The target is a CdiI immunity protein domain-containing protein from Agrobacterium.

Target sequence: MSNTTIIERIKTTWYDFSVGELALTAFIDNYHRDVDAPEGLPYPLIVEAREIAHELQALVWAIKEDCVVDTLPAFRSLTAWIAKVQALRN

Starting minibinder sequence: MSEEERAALQEEAADELEEIVAFLRENGIDSSGARRLRRLAKARKLSPETLSEISKGGLLEKIKEAPSPEVKRELYRKLAVLEGIIRRLQ

Co-folded model of the target and the binder:
């Protein structure tokens, strides 16, 4: 599976979450699956993606328990990550 | 996944659980559940089924006893890292 296909799946699930068609927990599950694919990304980008996914998961639990949290840093990290992987273009 | 790769993940989980146990003790939170998970990791017996012990009445419930929101958020981060490692065990 090409990196372009992985990136497009991540962008699609991100869009679906953004418009309310996909729960954040489902996005996290898909993101884990996509970044851990055997034909996947360079290892440093996989490590960064796991860190982002961990942060998103912690936000899910904190929000569920009514903790005050700022979601913007995690989503900014995700946007920057997508730009990095798109720059790899073969 | 090779047996060597699986063993490395179990060691990684045990290391994270060591940090979780220490952090729980520093903050006066019952660490017995985390210590049980650490024993499983050291025996190389952690599995994806262990995720339910994190979420369902297990370690996440103990986090509610944290003395401050900052401690809660750090525990959520540590548990999210642990969950990510367990997700990678097939």
């Amino acid at each position: 599976m090409s990196n372009t296909t992985i990136i497009e799946r991540i962008k699609t699930t991100w869009y679906d979450f953004s418009v309310g068609e996909l729960a954040l927990t489902a996005f996290i599950d898909n993101y884990h699956r996509d970044v851990d694919a055997p034909e996947g990304l360079p290892y440093p980008l996989i490590v960064e993606a796991r860190e982002i996914a961990h942060e998103l998961q912690a936000l899910v639990w904190a929000i569920k328990e009514d903790c005050v949290v700022d979601t913007l840093p995690a989503f900014r990290s995700l946007t920057a990550w997508i730009a990095k992987v798109q720059a790899l273009r073969n | 996944m090779s047996e060597e790769e699986r063993a490395a993940l179990q060691e990684e989980a045990a290391d994270e659980l060591e940090e979780i146990v220490a952090f729980l003790r520093e903050n006066g939170i019952d660490s017995s559940g985390a210590r049980r998970l650490r024993r499983l990791a050291k025996a190389r017996k952690l599995s994806p089924e262990t995720l339910s012990e994190i979420s369902k009445g297990g370690l996440l419930e103990k986090i509610k006893e944290a003395p401050s929101p900052e401690v809660k958020r750090e525990l959520y981060r540590k548990l999210a890292v642990l969950e990510g490692i367990i997700r990678r065990l097939q």

All structures and binding effects described here came from computational prediction, not from measurement.

## Design 1

The first design had glutamate in place of the binder's Arg88, which lay against the target's Arg50 despite their shared positive charge. The mutation was predicted to weaken binding greatly. No reliable complex emerged, so the contacts could not explain why a seemingly complementary charge fared so poorly.

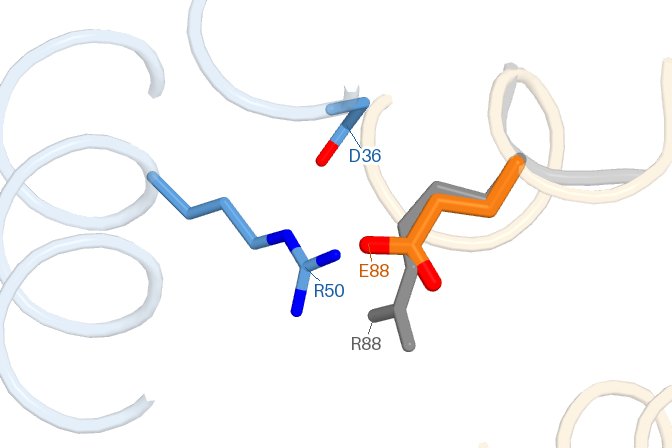
Glutamate in place of Arg88 near target Asp36 and Arg50, with the old side chain gray, the new one orange and target residues blue. Only one of the repeated predictions is pictured each time, with dashes for its possible hydrogen bonds; a bond that most other predictions lack is treated as absent in the text.

## Design 2

Tyrosine was put in place of the binder's Gly84, which only grazed target His32 and His54. This was a much poorer predicted binder, with no dependable placement on the target. Glycine has no side chain, and there may have been too little room for a ring.

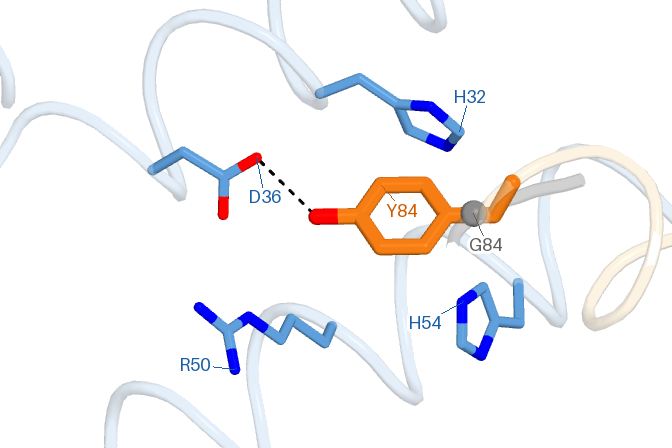
Tyrosine in place of Gly84, with target His32, Asp36, Arg50 and His54.

## Design 3

Alanine went in place of Gly33, a residue of binder helix 2 with no consistent target contact. The mutation was predicted to be neutral and was not kept. Alanine also stayed clear of the target, which probably explained the indifference.

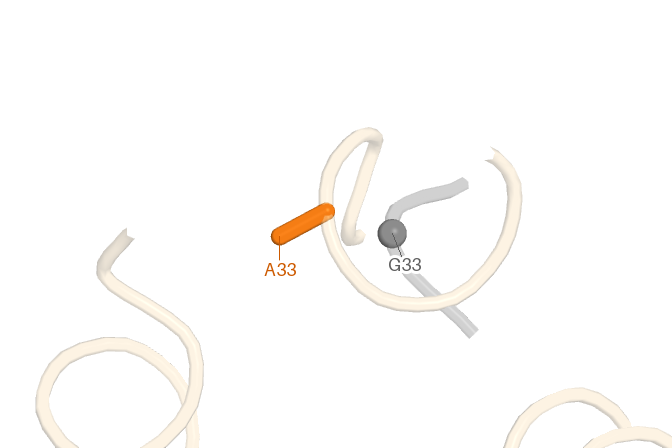
Alanine in place of Gly33, with no target residue close enough to draw.

## Design 4

This design carried glutamate in place of Lys64, which formed a salt bridge from binder helix 4 to target Glu65. The change was computed to be highly unfavorable, and the binding arrangement became uncertain. Reversing the charge presumably turned attraction into repulsion.

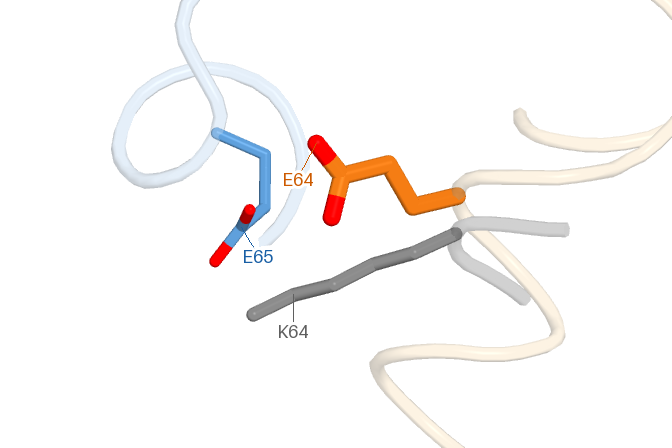
Glutamate in place of Lys64, with target Glu65.

## Design 5

Phenylalanine stood in place of the binder's Arg87, which paired with target Asp29 and rested against His32. Predicted binding weakened sharply, and no trustworthy complex was obtained. An aromatic ring might pack against histidine, but it could not replace the charge pairing, a likely cause of the loss.

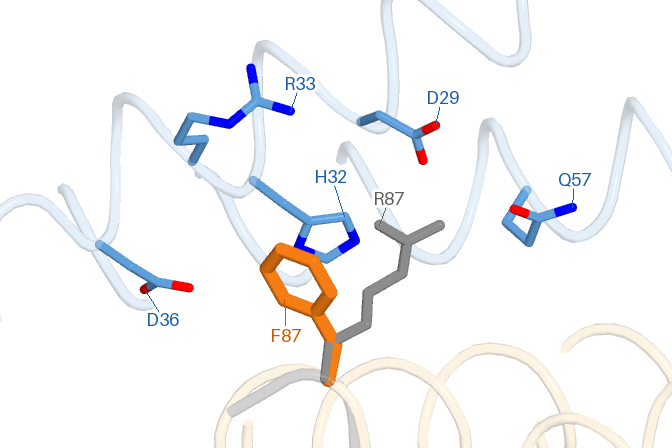
Phenylalanine in place of Arg87, with target Asp29, His32, Arg33, Asp36 and Gln57.

## Design 6

The binder received aspartate in place of Lys64, the partner of target Glu65, and tyrosine in place of Val81, which touched target His54. Together they were predicted to be severely damaging, leaving the docking unresolved. An acid at 64 may have been enough, as in design 4, so the tyrosine could not be judged.

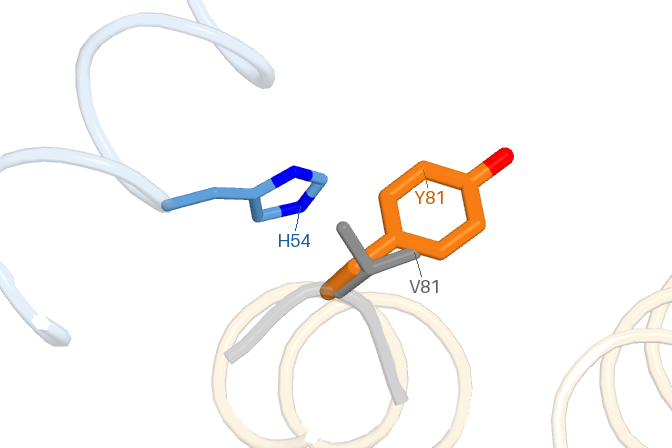
Tyrosine in place of Val81, with target His54.

## Design 7

Leucine in place of Lys72 was combined with lysine in place of Arg88. The old binder residues had packed against target Cys67 and Arg50, respectively. The pair was computed to be strongly unfavorable. Without a credible complex, neither mutation could be singled out, although retaining a positive charge at 88 did not protect this design.

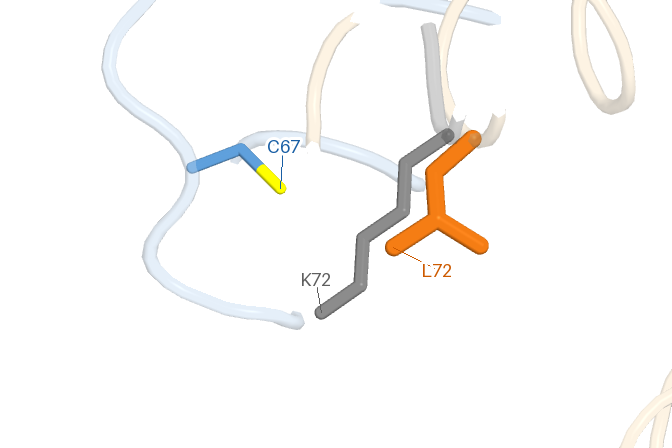
Leucine in place of Lys72, with target Cys67.

## Design 8

Histidine was tried in place of the binder's Lys64, which paired with target Glu65. It was predicted to be highly deleterious, and the binder had no well-defined position. Histidine is shorter and mostly uncharged at neutral pH, suggesting that losing the attraction was costly even without added repulsion.

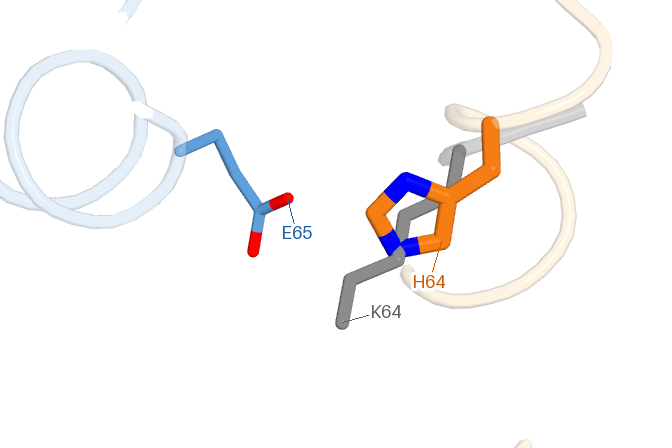
Histidine in place of Lys64, with target Glu65.

## Design 9

The binder took isoleucine in place of Leu60 and aspartate in place of Arg73. Leu60 lay against target Trp61, while Arg73 touched target Val69 and hydrogen-bonded to the backbone of Val68. The result was a far poorer predicted binder with no convincing docking. An acid may have suited those nonpolar valines badly, but the two effects could not be separated.

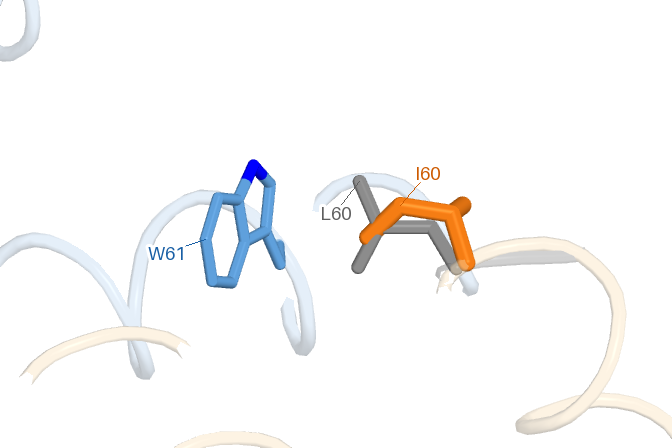
Isoleucine in place of Leu60, with target Trp61.

## Design 10

Valine was placed in the binder in place of Arg73, which contacted the target loop at Val68 and Val69. This mutation was predicted to strengthen binding greatly, and the design became the parent sequence.

Val73 gave up the backbone hydrogen bond and packed against target Cys67 and Val69. Elsewhere, binder Arg77 gained a salt bridge to target Glu55 and contact with Ala58. A compact nonpolar side chain probably matched the hydrophobic loop better than a long charged one.

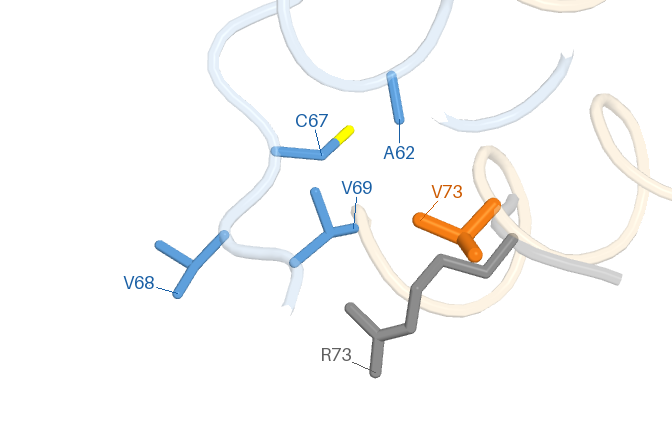
Valine in place of Arg73, with target Ala62, Cys67, Val68 and Val69.

## Design 11

On the new parent sequence, tyrosine went in place of Lys64, which both packed against and paired with target Glu65. The mutation was predicted to be very damaging, and no reliable complex formed in the model. Like the earlier substitutes, tyrosine lacked lysine's positive charge and flexible reach, the likely common cause.

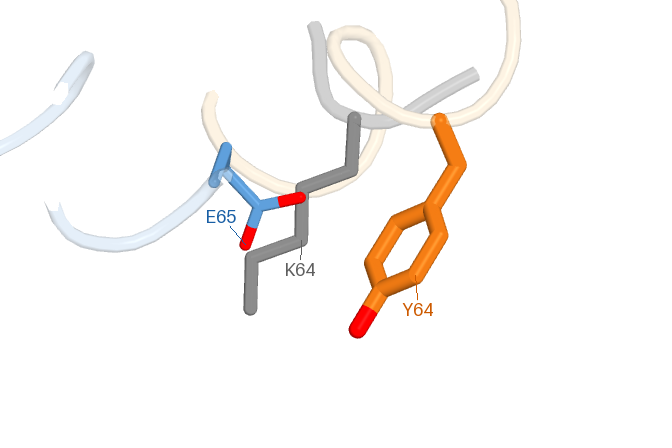
Tyrosine in place of Lys64, with target Glu65.

## Design 12

This design had isoleucine in place of Lys56, which had no lasting target contact, and glutamine in place of Pro69, which touched target Cys67. The combination was predicted to be beneficial and became the parent sequence.

Binder Ile56 reached target Trp61. Binder Gln69 touched target Cys67 and Val68 and hydrogen-bonded to the Val68 backbone, something proline cannot do as a donor. Either the added nonpolar packing or the hydrogen bond could have helped.

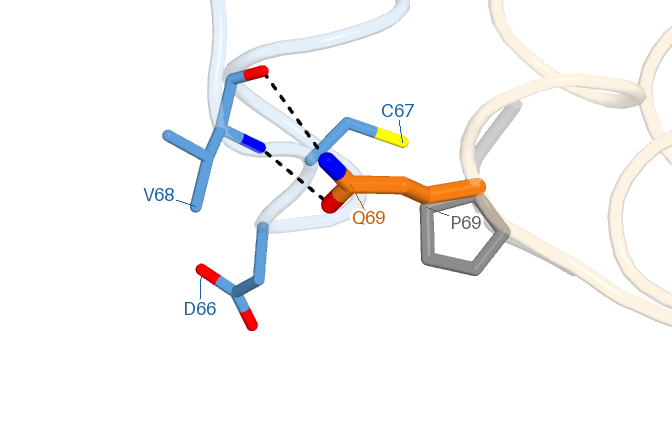
Glutamine in place of Pro69, with target Asp66, Cys67 and Val68.

## Design 13

Asparagine was introduced in place of the binder's Ile56, which packed against target Trp61. The design was a poorer predicted binder. Asn56, like the original lysine, made no persistent contact, suggesting that hydrophobic packing here contributed to the previous gain.

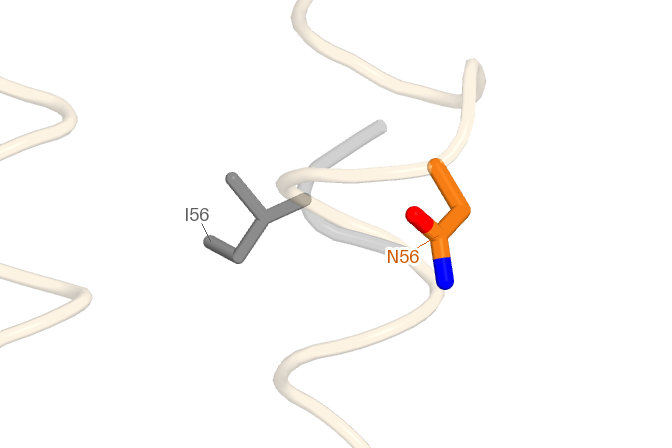
Asparagine in place of Ile56, with no target residue near enough to draw.

## Design 14

Aspartate went in place of Glu83, which sat in binder helix 5 against target Trp61. The mutation was computed to be favorable and was carried into the parent sequence.

Asp83 still touched Trp61, while binder Arg77 lost its contacts with target Glu55 and Ala58. The shorter acid may have fitted more easily beside the ring, but the contacts did not explain the gain.

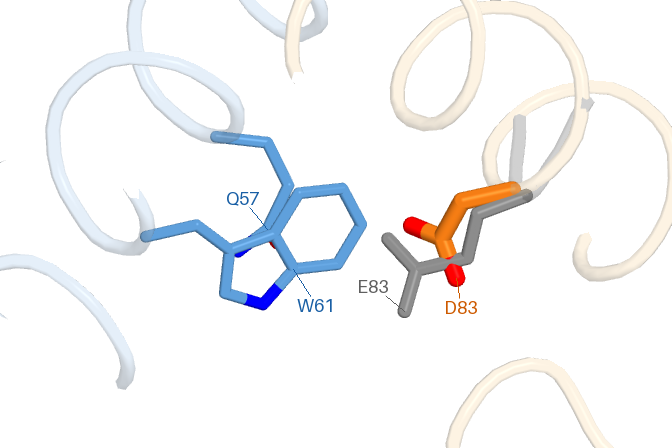
Aspartate in place of Glu83, with target Gln57 and Trp61.

## Design 15

Aspartate was next put in place of the binder's Leu60, another neighbor of target Trp61. This was predicted to weaken binding. Asp60 made no regular target contact, and binder Lys64 lost both its packing and its salt bridge with Glu65, although Arg77 regained its contacts. A short, charged side chain probably could not cover the tryptophan as leucine had.

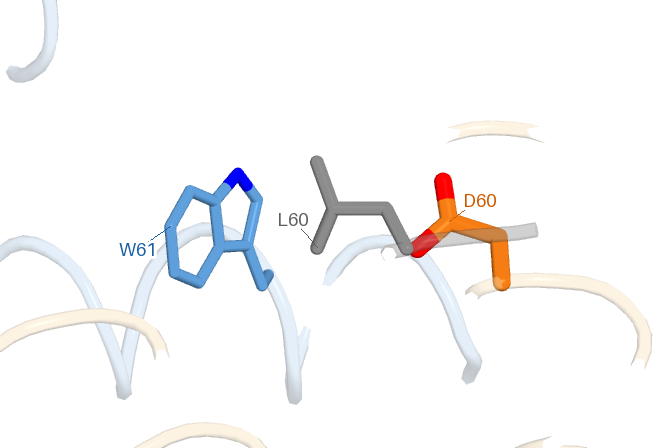
Aspartate in place of Leu60, with target Trp61.

## Design 16

Asparagine in place of Arg87 accompanied phenylalanine in place of Arg88. The first binder arginine had engaged target Asp29 and His32, and the second had lain against Arg50. The pair was predicted to be strongly deleterious.

Asn87 fell out of contact, Phe88 packed against target Asp36, and binder Arg77 again reached Glu55 and Ala58. Losing the Asp29 salt bridge was a plausible cause, consistent with design 5, but the change at 88 may also have mattered.

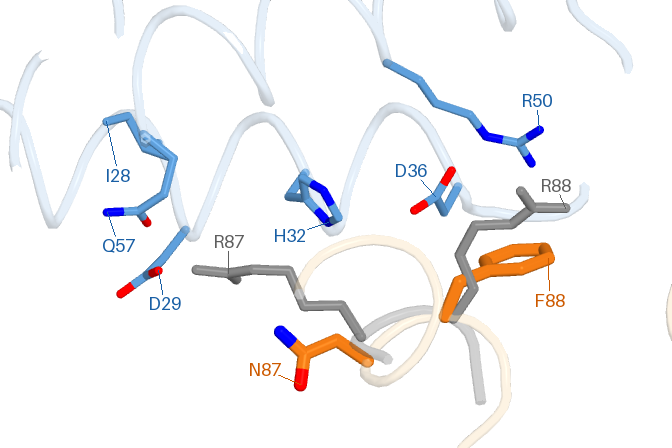
Asparagine in place of Arg87 and phenylalanine in place of Arg88, with target Ile28, Asp29, His32, Asp36, Arg50 and Gln57.

## Design 17

Glutamine stood in place of the binder's Tyr76, which lay across target Ala58, Trp61, Ala62 and Glu65. Predicted binding fell steeply, and the complex could no longer be modelled with confidence. A polar amide was probably a poor cover for this largely hydrophobic patch.

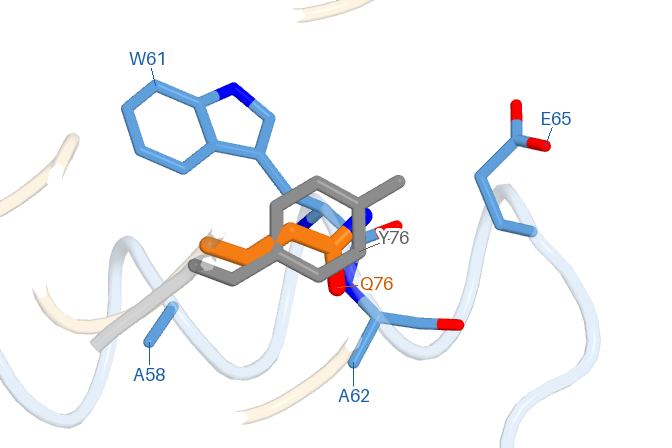
Glutamine in place of Tyr76, with target Ala58, Trp61, Ala62 and Glu65.

## Design 18

The binder had lysine in place of Leu60 and leucine in place of Tyr76. Both old residues touched target Trp61, and the tyrosine also covered Ala58, Ala62 and Glu65. The pair was predicted to be tolerated, with little net change, and was not kept.

Lys60 still met Trp61, probably through its hydrocarbon stem, and Leu76 packed against Trp61 and Ala62. Binder Ile63 and Arg77 gained contacts, while Lys64 and Leu79 lost packing. Preserved nonpolar contact may have sufficed, though one mutation could have offset the other.

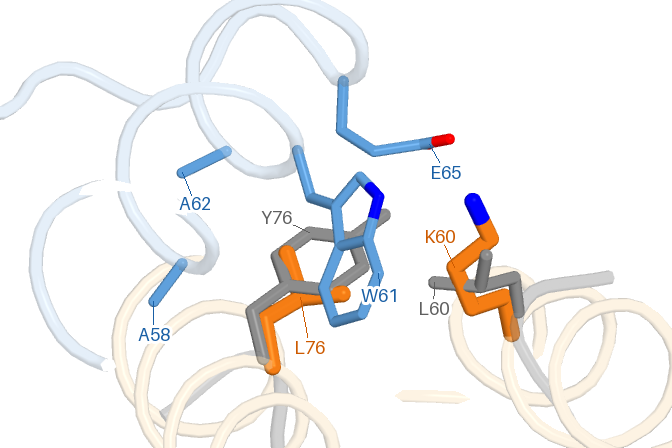
Lysine in place of Leu60 and leucine in place of Tyr76, with target Ala58, Trp61, Ala62 and Glu65.

## The resulting binder

Design 14 was the best overall and a far better predicted binder than the starting sequence, with a confidently modelled interface. It carried isoleucine in place of Lys56, glutamine in place of Pro69, valine in place of Arg73 and aspartate in place of Glu83.

Final sequence: MSEEERAALQEEAADELEEIVAFLRENGIDSSGARRLRRLAKARKLSPETLSEISIGGLLEKIKEAPSQEVKVELYRKLAVLDGIIRRLQ

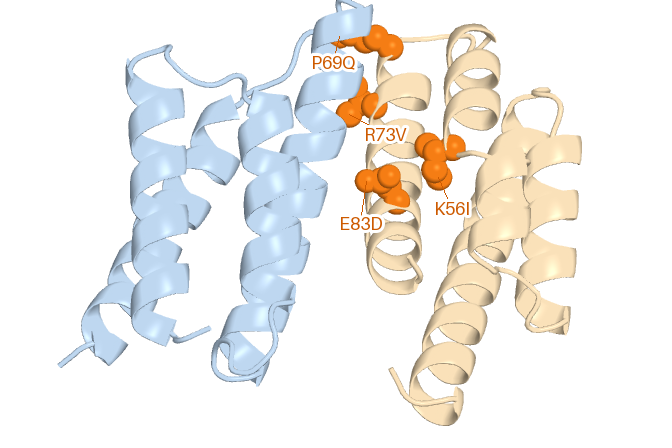
The final complex, with the target pale blue, the binder pale orange and the side chains that differ from the start as orange spheres.

## What the predictions favored

The predictions favored nonpolar packing around target Trp61, supplied by binder Ile56, Leu60, Tyr76 and Leu79, with aspartate preferred to glutamate at 83. Asparagine at 56, aspartate at 60 and glutamine at 76 were substitutions to avoid. At the target's Cys67 to Val69 loop, the preference was for a small hydrophobic residue at binder position 73. Gln69 offered a backbone hydrogen bond there, though it was never tested alone.

On either side of this patch, the models favored long, positive side chains: binder Lys64 for target Glu65, and binder Arg87 for target Asp29. Every design that replaced either was a much poorer predicted binder. The same held for binder Arg88, despite its like-charged neighbor. Near target His32 and His54, the predictions favored keeping binder Gly84 over adding a bulky ring.